# A nanobody against a JAB1/MPN/MOV34 domain

The surface covered by this nanobody combined a helix bearing leucines and an aspartate with loops rich in aromatic, aliphatic and acidic side chains. It belonged to a JAB1/MPN/MOV34 metalloenzyme domain-containing protein from a bacterial candidate phylum. All structures and changes in binding described here were computed, and none was measured.

Target sequence: MGSLRIAADLLAAMRAHGEETFPDECCGALLREAGGSLSLRRWTNIQNQLHRDDPEKHPRNARTAYYIDPKELLAVTRELDEAGGAIAALYHSHPDHAAYFSAEDRARAVIEDWDEPIYPDAAYIVLSVMGGEARDIKAFVWDDDAREFVEQDVEADQ

Starting nanobody: QVQLVESGGGLVQAGGSLRLSCAVSGRTRSTILMGWFRQAPGKEREFVATISDPRGNTLYADSVKGRFTISRDTAKNMVFLQMNSLKIEDTALYYCAVIEGLYGMSVSDPEAYHYWGQGTQVTVSS

Predicted structure:
């Protein structure tokens, strides 16, 4: 059984992000710098815009779904390329729901054509925000043998 | 920054073969899907084939399946498209493209690809 160790101030920032966007889902990342330290990057959830612009293609709004702004994702990818870092985790919140890895979450985390993870070395972190207050945080990582995301404990670092 | 340079295009008779090459420079650890697209005059850019790194998974458009083979040489940062049994309808400008970060898109969607080469012309004659 594995666990994911995250600095307490990063966990607090993640919780703050989820509370700030409630009742909408937040999304963001933990970035690993070249030296091994982690930093948090908030991303814009553009799901409400997509829902307004094309509700047939995007029937869910930001209360029940998230969509990472593609420009922000690309910018982070380019930043990490130049600095020699990586995405260590992707996080989002579940307003008024438990911290679990849903079928929809899994569908967005894999390349459907091959049923393979988009970010095989990253954790997916789900934050529960109940009534505007951050609660449980859980992490899910790809297990190549099981071909599934398996839950891991999230532990605060000193 | 990722840069892509295609080569190997040319004029070939129907039924013949060509091998396209794409030299990929400046790739990152996030640059893990490499593909080929093509565009015939007056048509939309269409998916041909893609290959993942490091696992080597492949996907082909139905129109080329069984005739085209995508491959890579990771040590040389090269991706290849072997085109056999060429048909007149394969005439197009062939582009190499790379995905850097993917969310909410299919690997056959040209909008998923962030870096593109300038293309190499393949012309198939009767």
């Amino acid at each position: 059984m594995g666990s994911l160790r995250i600095a307490a101030d990063l966990l607090a920032a993640m919780r703050a992000h989820g509370e700030e966007t409630f009742p909408d889902e937040c999304c963001g990342a933990l970035l690993r710098e070249a030296g091994g330290s982690l930093s948090l990057r908030r991303w814009t959830n553009i799901q409400n815009q997509l829902h307004r612009d094309d509700p047939e293609k995007h029937p869910r709004n930001a209360r029940t779904a998230y969509y990472i702004d593609p420009k922000e994702l690309l910018a982070v990818t380019r930043e990490l390329d130049e600095a020699g870092g990586a995405i260590a985790a992707l996080y989002h919140s579940h307003p008024d729901h438990a911290a679990y890895f849903s079928a929809e979450d899994r569908a967005r985390a894999v390349i459907e054509d091959w049923d393979e993870p988009i970010y095989p070395d990253a954790a997916y972190i789900v934050l529960s925000v109940m009534g505007g207050e951050a609660r449980d945080i859980k992490a899910f990582v790809w297990d190549d043998d099981a071909r599934e995301f398996v839950e891991q404990d999230v532990e605060a670092d000193q | 920054q990722v840069q892509l340079v295609e080569s190997g295009g040319g004029l070939v008779q129907a039924g013949g073969s060509l091998r396209l090459s794409c030299a990929v420079s400046g790739r990152t650890r996030s640059t893990i899907l490499m593909g080929w697209f093509r565009q015939a005059p007056g048509k939309e850019r269409e998916f041909v084939a893609t290959i993942s790194d490091p696992r080597g998974n492949t996907l082909y458009a139905d129109s080329v399946k069984g005739r085209f083979t995508i491959s890579r040489d990771t040590a040389k940062n090269m991706v290849f498209l072997q085109m056999n049994s060429l048909k007149i309808e394969d005439t197009a400008l062939y582009y190499c493209a790379v995905i850097e970060g993917l969310y909410g898109m299919s690997v056959s969607d040209p909008e998923a690809y962030h870096y593109w080469g300038q293309g190499t012309q393949v012309t198939v004659s009767s």

Numbering ran sequentially along each chain, without an antibody scheme. Each candidate carried one nanobody mutation and was compared with the baseline, the best design up to that point.

## 1. G101R

Gly101, in CDR3, only grazed the target's Leu73, Thr77 and Tyr119. With arginine there, predicted affinity fell. The new residue packed against target Ile118 and Tyr119 and hydrogen-bonded to both, while the binder's Leu102 lost its backbone hydrogen bond to Tyr119. A large, charged side chain probably suited this mostly nonpolar spot poorly.

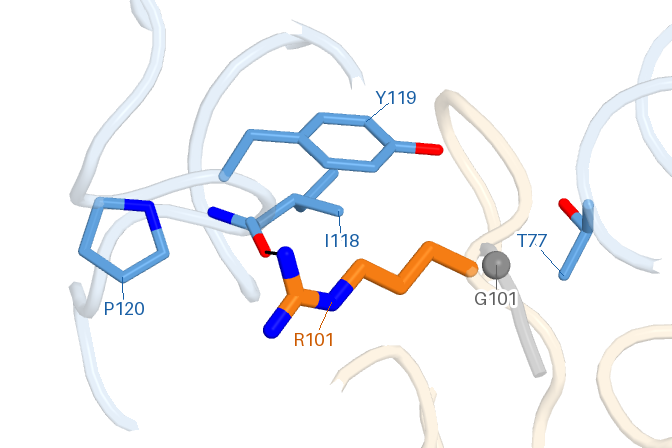
G101R near target Thr77, Ile118, Tyr119 and Pro120, with the old side chain gray, the new one orange and target residues blue. Only one of the repeated predictions is pictured each time, with dashes for its possible hydrogen bonds; the text counts only contacts that most of the models share.

## 2. M34V

Met34, in CDR1, had no lasting contact with the target. Valine left predicted affinity essentially unchanged and made no steady contact either. The bond from binder Leu102 to target Tyr119 disappeared here too, suggesting that its loss alone did not explain the previous result.

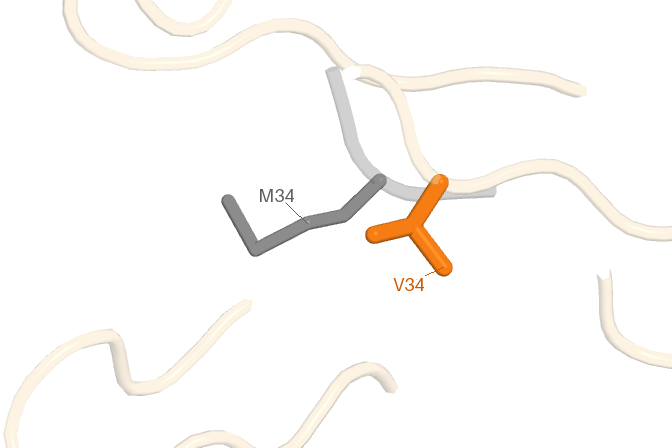
M34V, with no target residue near enough to be drawn.

## 3. H114W

The binder's His114, in CDR3, rested against Leu74 on the target helix. The tryptophan candidate was predicted to bind more weakly. Its larger ring touched both Leu74 and Thr77, so the contacts offered no clear explanation for the decline.

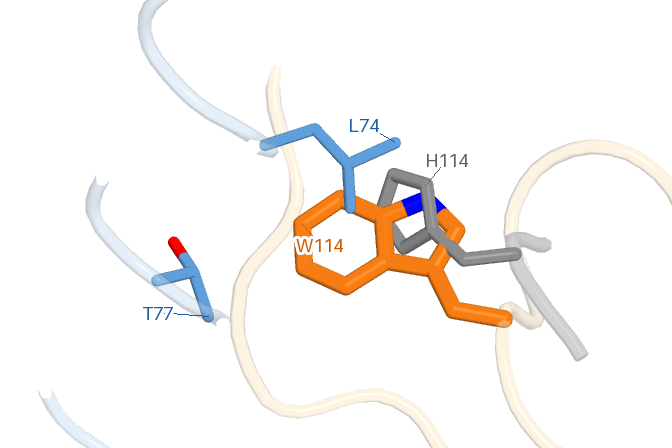
H114W beside target Leu74 and Thr77.

## 4. S106Y

Ser106, in CDR3, brushed the target's Asp113. Tyrosine made the nanobody less likely to bind, by the model. It packed against and hydrogen-bonded to target Glu112, but the binder lost its Arg55 salt bridge to Asp144 and its hydrogen bonds from Asn57 to Glu116 and Leu102 to Tyr119. Accommodating the ring may have shifted the neighboring loops.

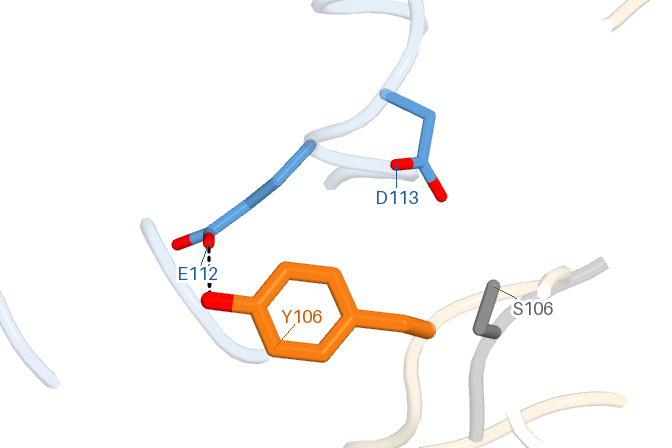
S106Y beside target Glu112 and Asp113.

## 5. T28P

Thr28, in CDR1, lay against the target's Asp81. Predicted affinity held level with proline, which only skimmed that aspartate. Close packing here apparently contributed little, and the baseline remained the starting sequence.

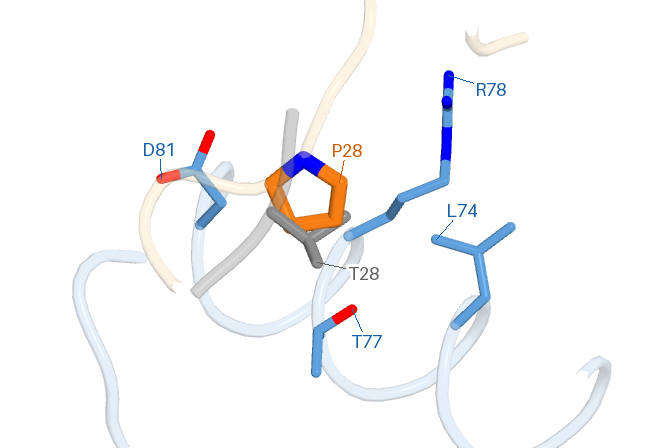
T28P near target Leu74, Thr77, Arg78 and Asp81, with the old binder overlaid on the new pose.

## 6. P54R

Pro54, in CDR2, made no persistent contact with the target. With arginine, predicted affinity rose sharply, and this candidate became the baseline.

Arg54 packed against target Pro120. Elsewhere, binder Thr28 and Ser30 gained hydrogen bonds to Asp81, and Leu33 reached Ile111. Binder Thr50 and Thr58 lost contacts with Trp114, and Arg55 lost its salt bridge to Glu116. A positive charge plausibly suited the acidic surroundings, including target Asp121, although removing proline may also have let the loop settle differently.

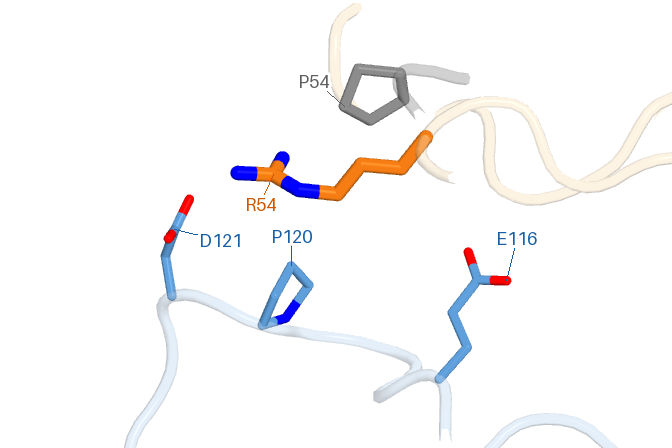
P54R near target Glu116, Pro120 and Asp121.

## 7. G101R

The mutation of Gly101, which lightly touched target Leu73, Thr77 and Tyr119, was repeated with Arg54 present. This candidate was predicted to bind far more weakly. Arginine now lay against target Leu73 and Leu74 and hydrogen-bonded to the backbone of Pro70. Both placements had put a bulky cation among nonpolar groups, suggesting a need for a small residue or for glycine's backbone freedom.

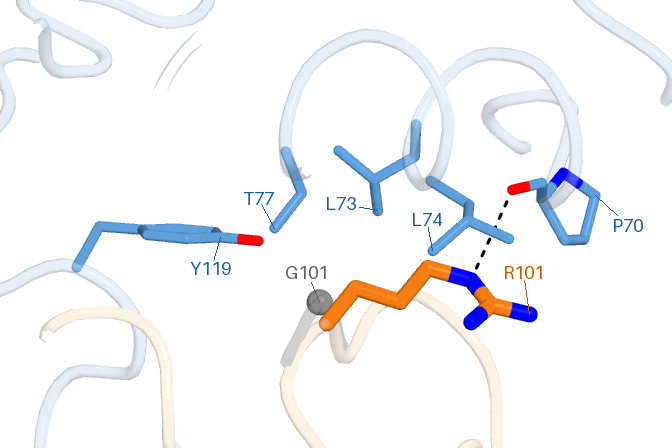
G101R among target Pro70, Leu73, Leu74, Thr77 and Tyr119.

## 8. R55I

Arg55, in CDR2, packed against the target's Glu116 and formed a salt bridge with Asp144. Isoleucine gave about the same predicted affinity and was not carried forward. It kept the packing without the salt bridge, so that ion pair seemed dispensable in this background.

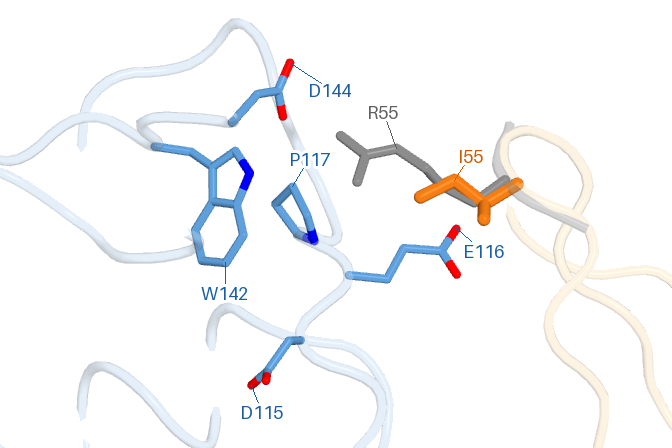
R55I near target Asp115, Glu116, Pro117, Trp142 and Asp144.

## 9. E100V

Glu100, in CDR3, sat close to the like charge of the target's Asp81. The valine candidate was predicted to bind more tightly and became the baseline. Val100 packed against target Thr77, while binder Ser52 lost its packing on Trp114. The gain probably came from relieving repulsion and presenting a compact nonpolar group to the helix.

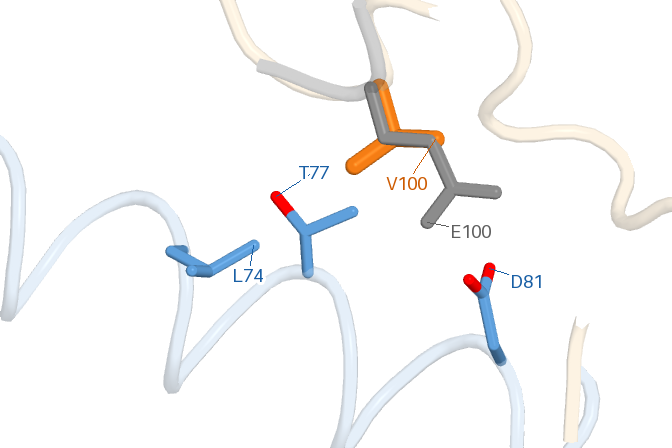
E100V beside target Leu74, Thr77 and Asp81.

## 10. V107I

Val107, in CDR3, packed against the target's Glu112 and made a backbone hydrogen bond with it. Isoleucine produced no appreciable change in predicted affinity. It leaned instead on target Ile111 and Trp114. Binder Ser30, Ser52 and Thr58 gained contacts while Leu33 lost Ile111, an apparently even trade, and valine stayed.

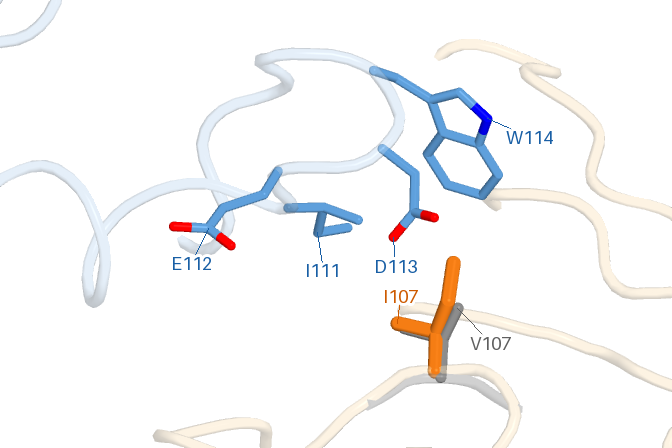
V107I near target Ile111, Glu112, Asp113 and Trp114.

## 11. T58M

Thr58, in CDR2, was only marginally in contact with the target's Trp114. By the model, the methionine candidate was about as likely to bind as the baseline. The longer side chain came no more firmly against the tryptophan and presumably added little useful surface.

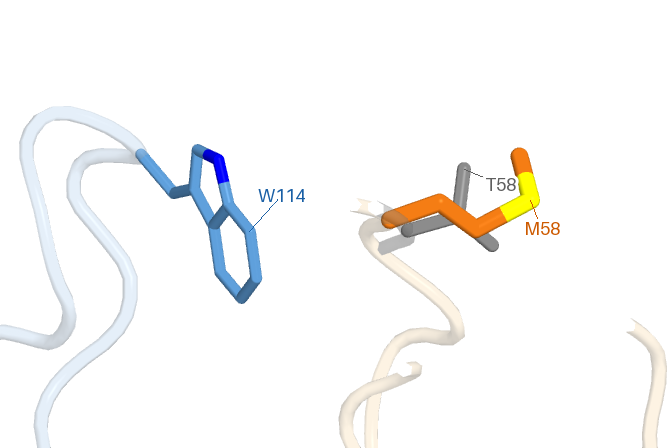
T58M beside target Trp114.

## 12. L102Y

Leu102, in CDR3, packed against the target's Ile118. Predicted affinity dropped steeply with tyrosine. The ring still touched Ile118, but binder Ile32 lost its packing against Tyr119. This hydrophobic site probably fitted a branched aliphatic chain better than a longer, flat ring with a hydroxyl.

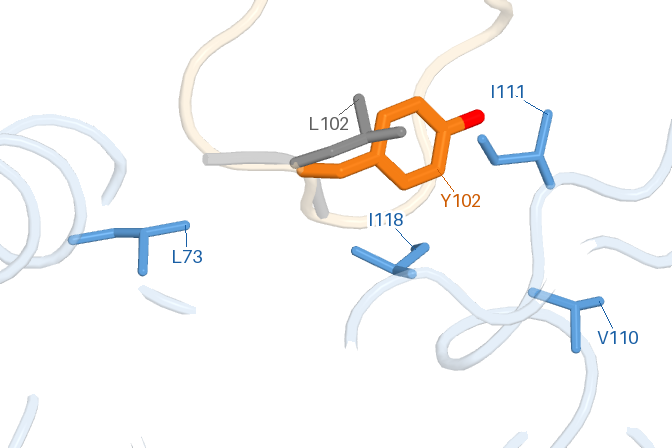
L102Y among target Leu73, Val110, Ile111 and Ile118.

## 13. V107K

Val107, the CDR3 residue against target Glu112, was next changed to lysine. Predicted affinity was lower. Lysine hydrogen-bonded to the Glu112 backbone and packed against Ile111 and Trp114, while binder Leu33 lost Ile111. Isoleucine had taken a similar position without penalty, so the likely cost was a charge beside hydrophobic groups, with no salt bridge to compensate.

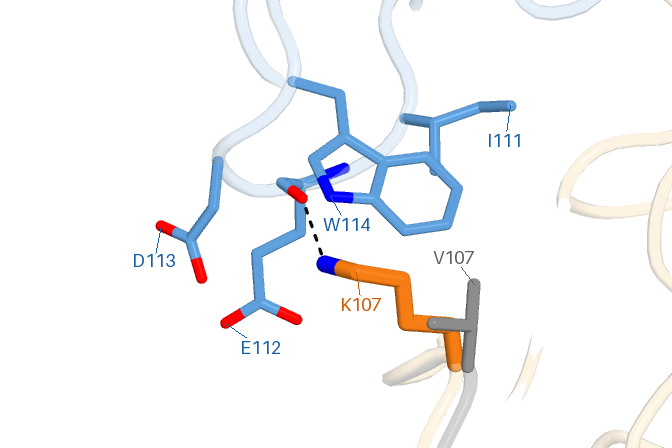
V107K near target Ile111, Glu112, Asp113 and Trp114.

## 14. T58S

Thr58, at the fringe of the target's Trp114, was shortened to serine. Predicted affinity stayed much the same. Contact at this position remained faint, although binder Ser52 regained its packing on Trp114. Together with the methionine result, this suggested that side-chain size mattered little here.

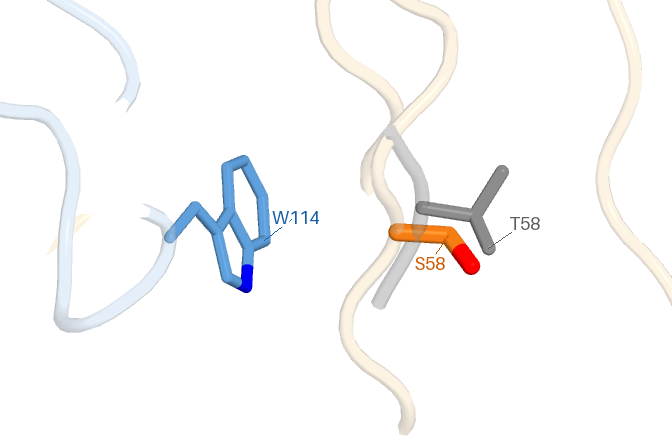
T58S beside target Trp114.

## 15. N57Q

Asn57, in CDR2, packed against the target's Trp114 and hydrogen-bonded to Glu116. Glutamine made binding less likely, by the model. It touched both residues but lacked the hydrogen bond, and binder Ser52 and Val107 lost theirs to Glu116 and Glu112. Binder Arg54 gained salt bridges to Glu116 and Asp144, evidently without making up the difference. The extra methylene probably misplaced the amide.

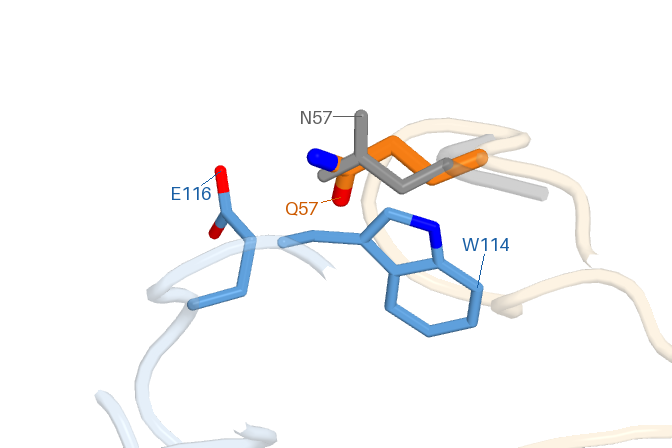
N57Q beside target Trp114 and Glu116.

## The resulting design and the target's preferences

The best design carried P54R/E100V. Its predicted affinity was far higher than that of the starting nanobody, and its interface was modelled with confidence.

Final nanobody: QVQLVESGGGLVQAGGSLRLSCAVSGRTRSTILMGWFRQAPGKEREFVATISDRRGNTLYADSVKGRFTISRDTAKNMVFLQMNSLKIEDTALYYCAVIVGLYGMSVSDPEAYHYWGQGTQVTVSS

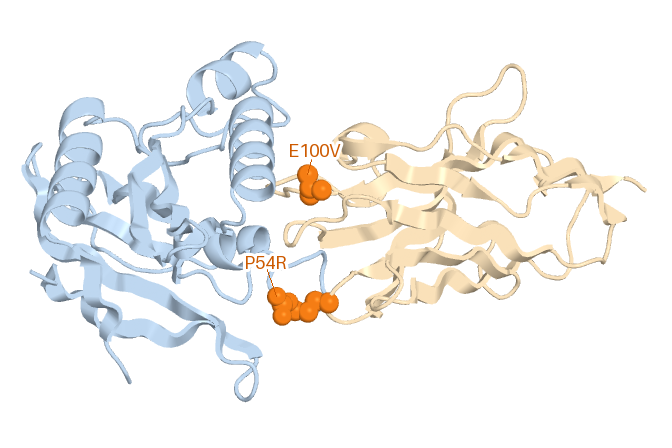
The final complex, with the target pale blue, the nanobody pale orange and the side chains that differ from the start shown as orange spheres.

The predictions favored charge matched to its surroundings. Binder Arg54 lay on target Pro120 and, in the final model, formed a salt bridge with Asp121. Near target Asp81, a neutral valine at binder position 100 was preferred to glutamate.

They also favored a close fit, with glycine at binder position 101, leucine at 102 against Ile118, an aliphatic residue at 107, and asparagine at 57 against Trp114 and Glu116. Binder Tyr103 made extensive contact with Tyr66, Tyr67, Ile68 and Arg108, and Leu33 and Leu59 packed on Trp114, but none of the three was varied. Binder positions 28, 34, 55 and 58 tolerated the mutations tried.

The changes to avoid, by the model, were arginine at binder position 101, lysine at 107, a longer amide at 57, and larger aromatic side chains at 102, 106 and 114, even where they added contacts.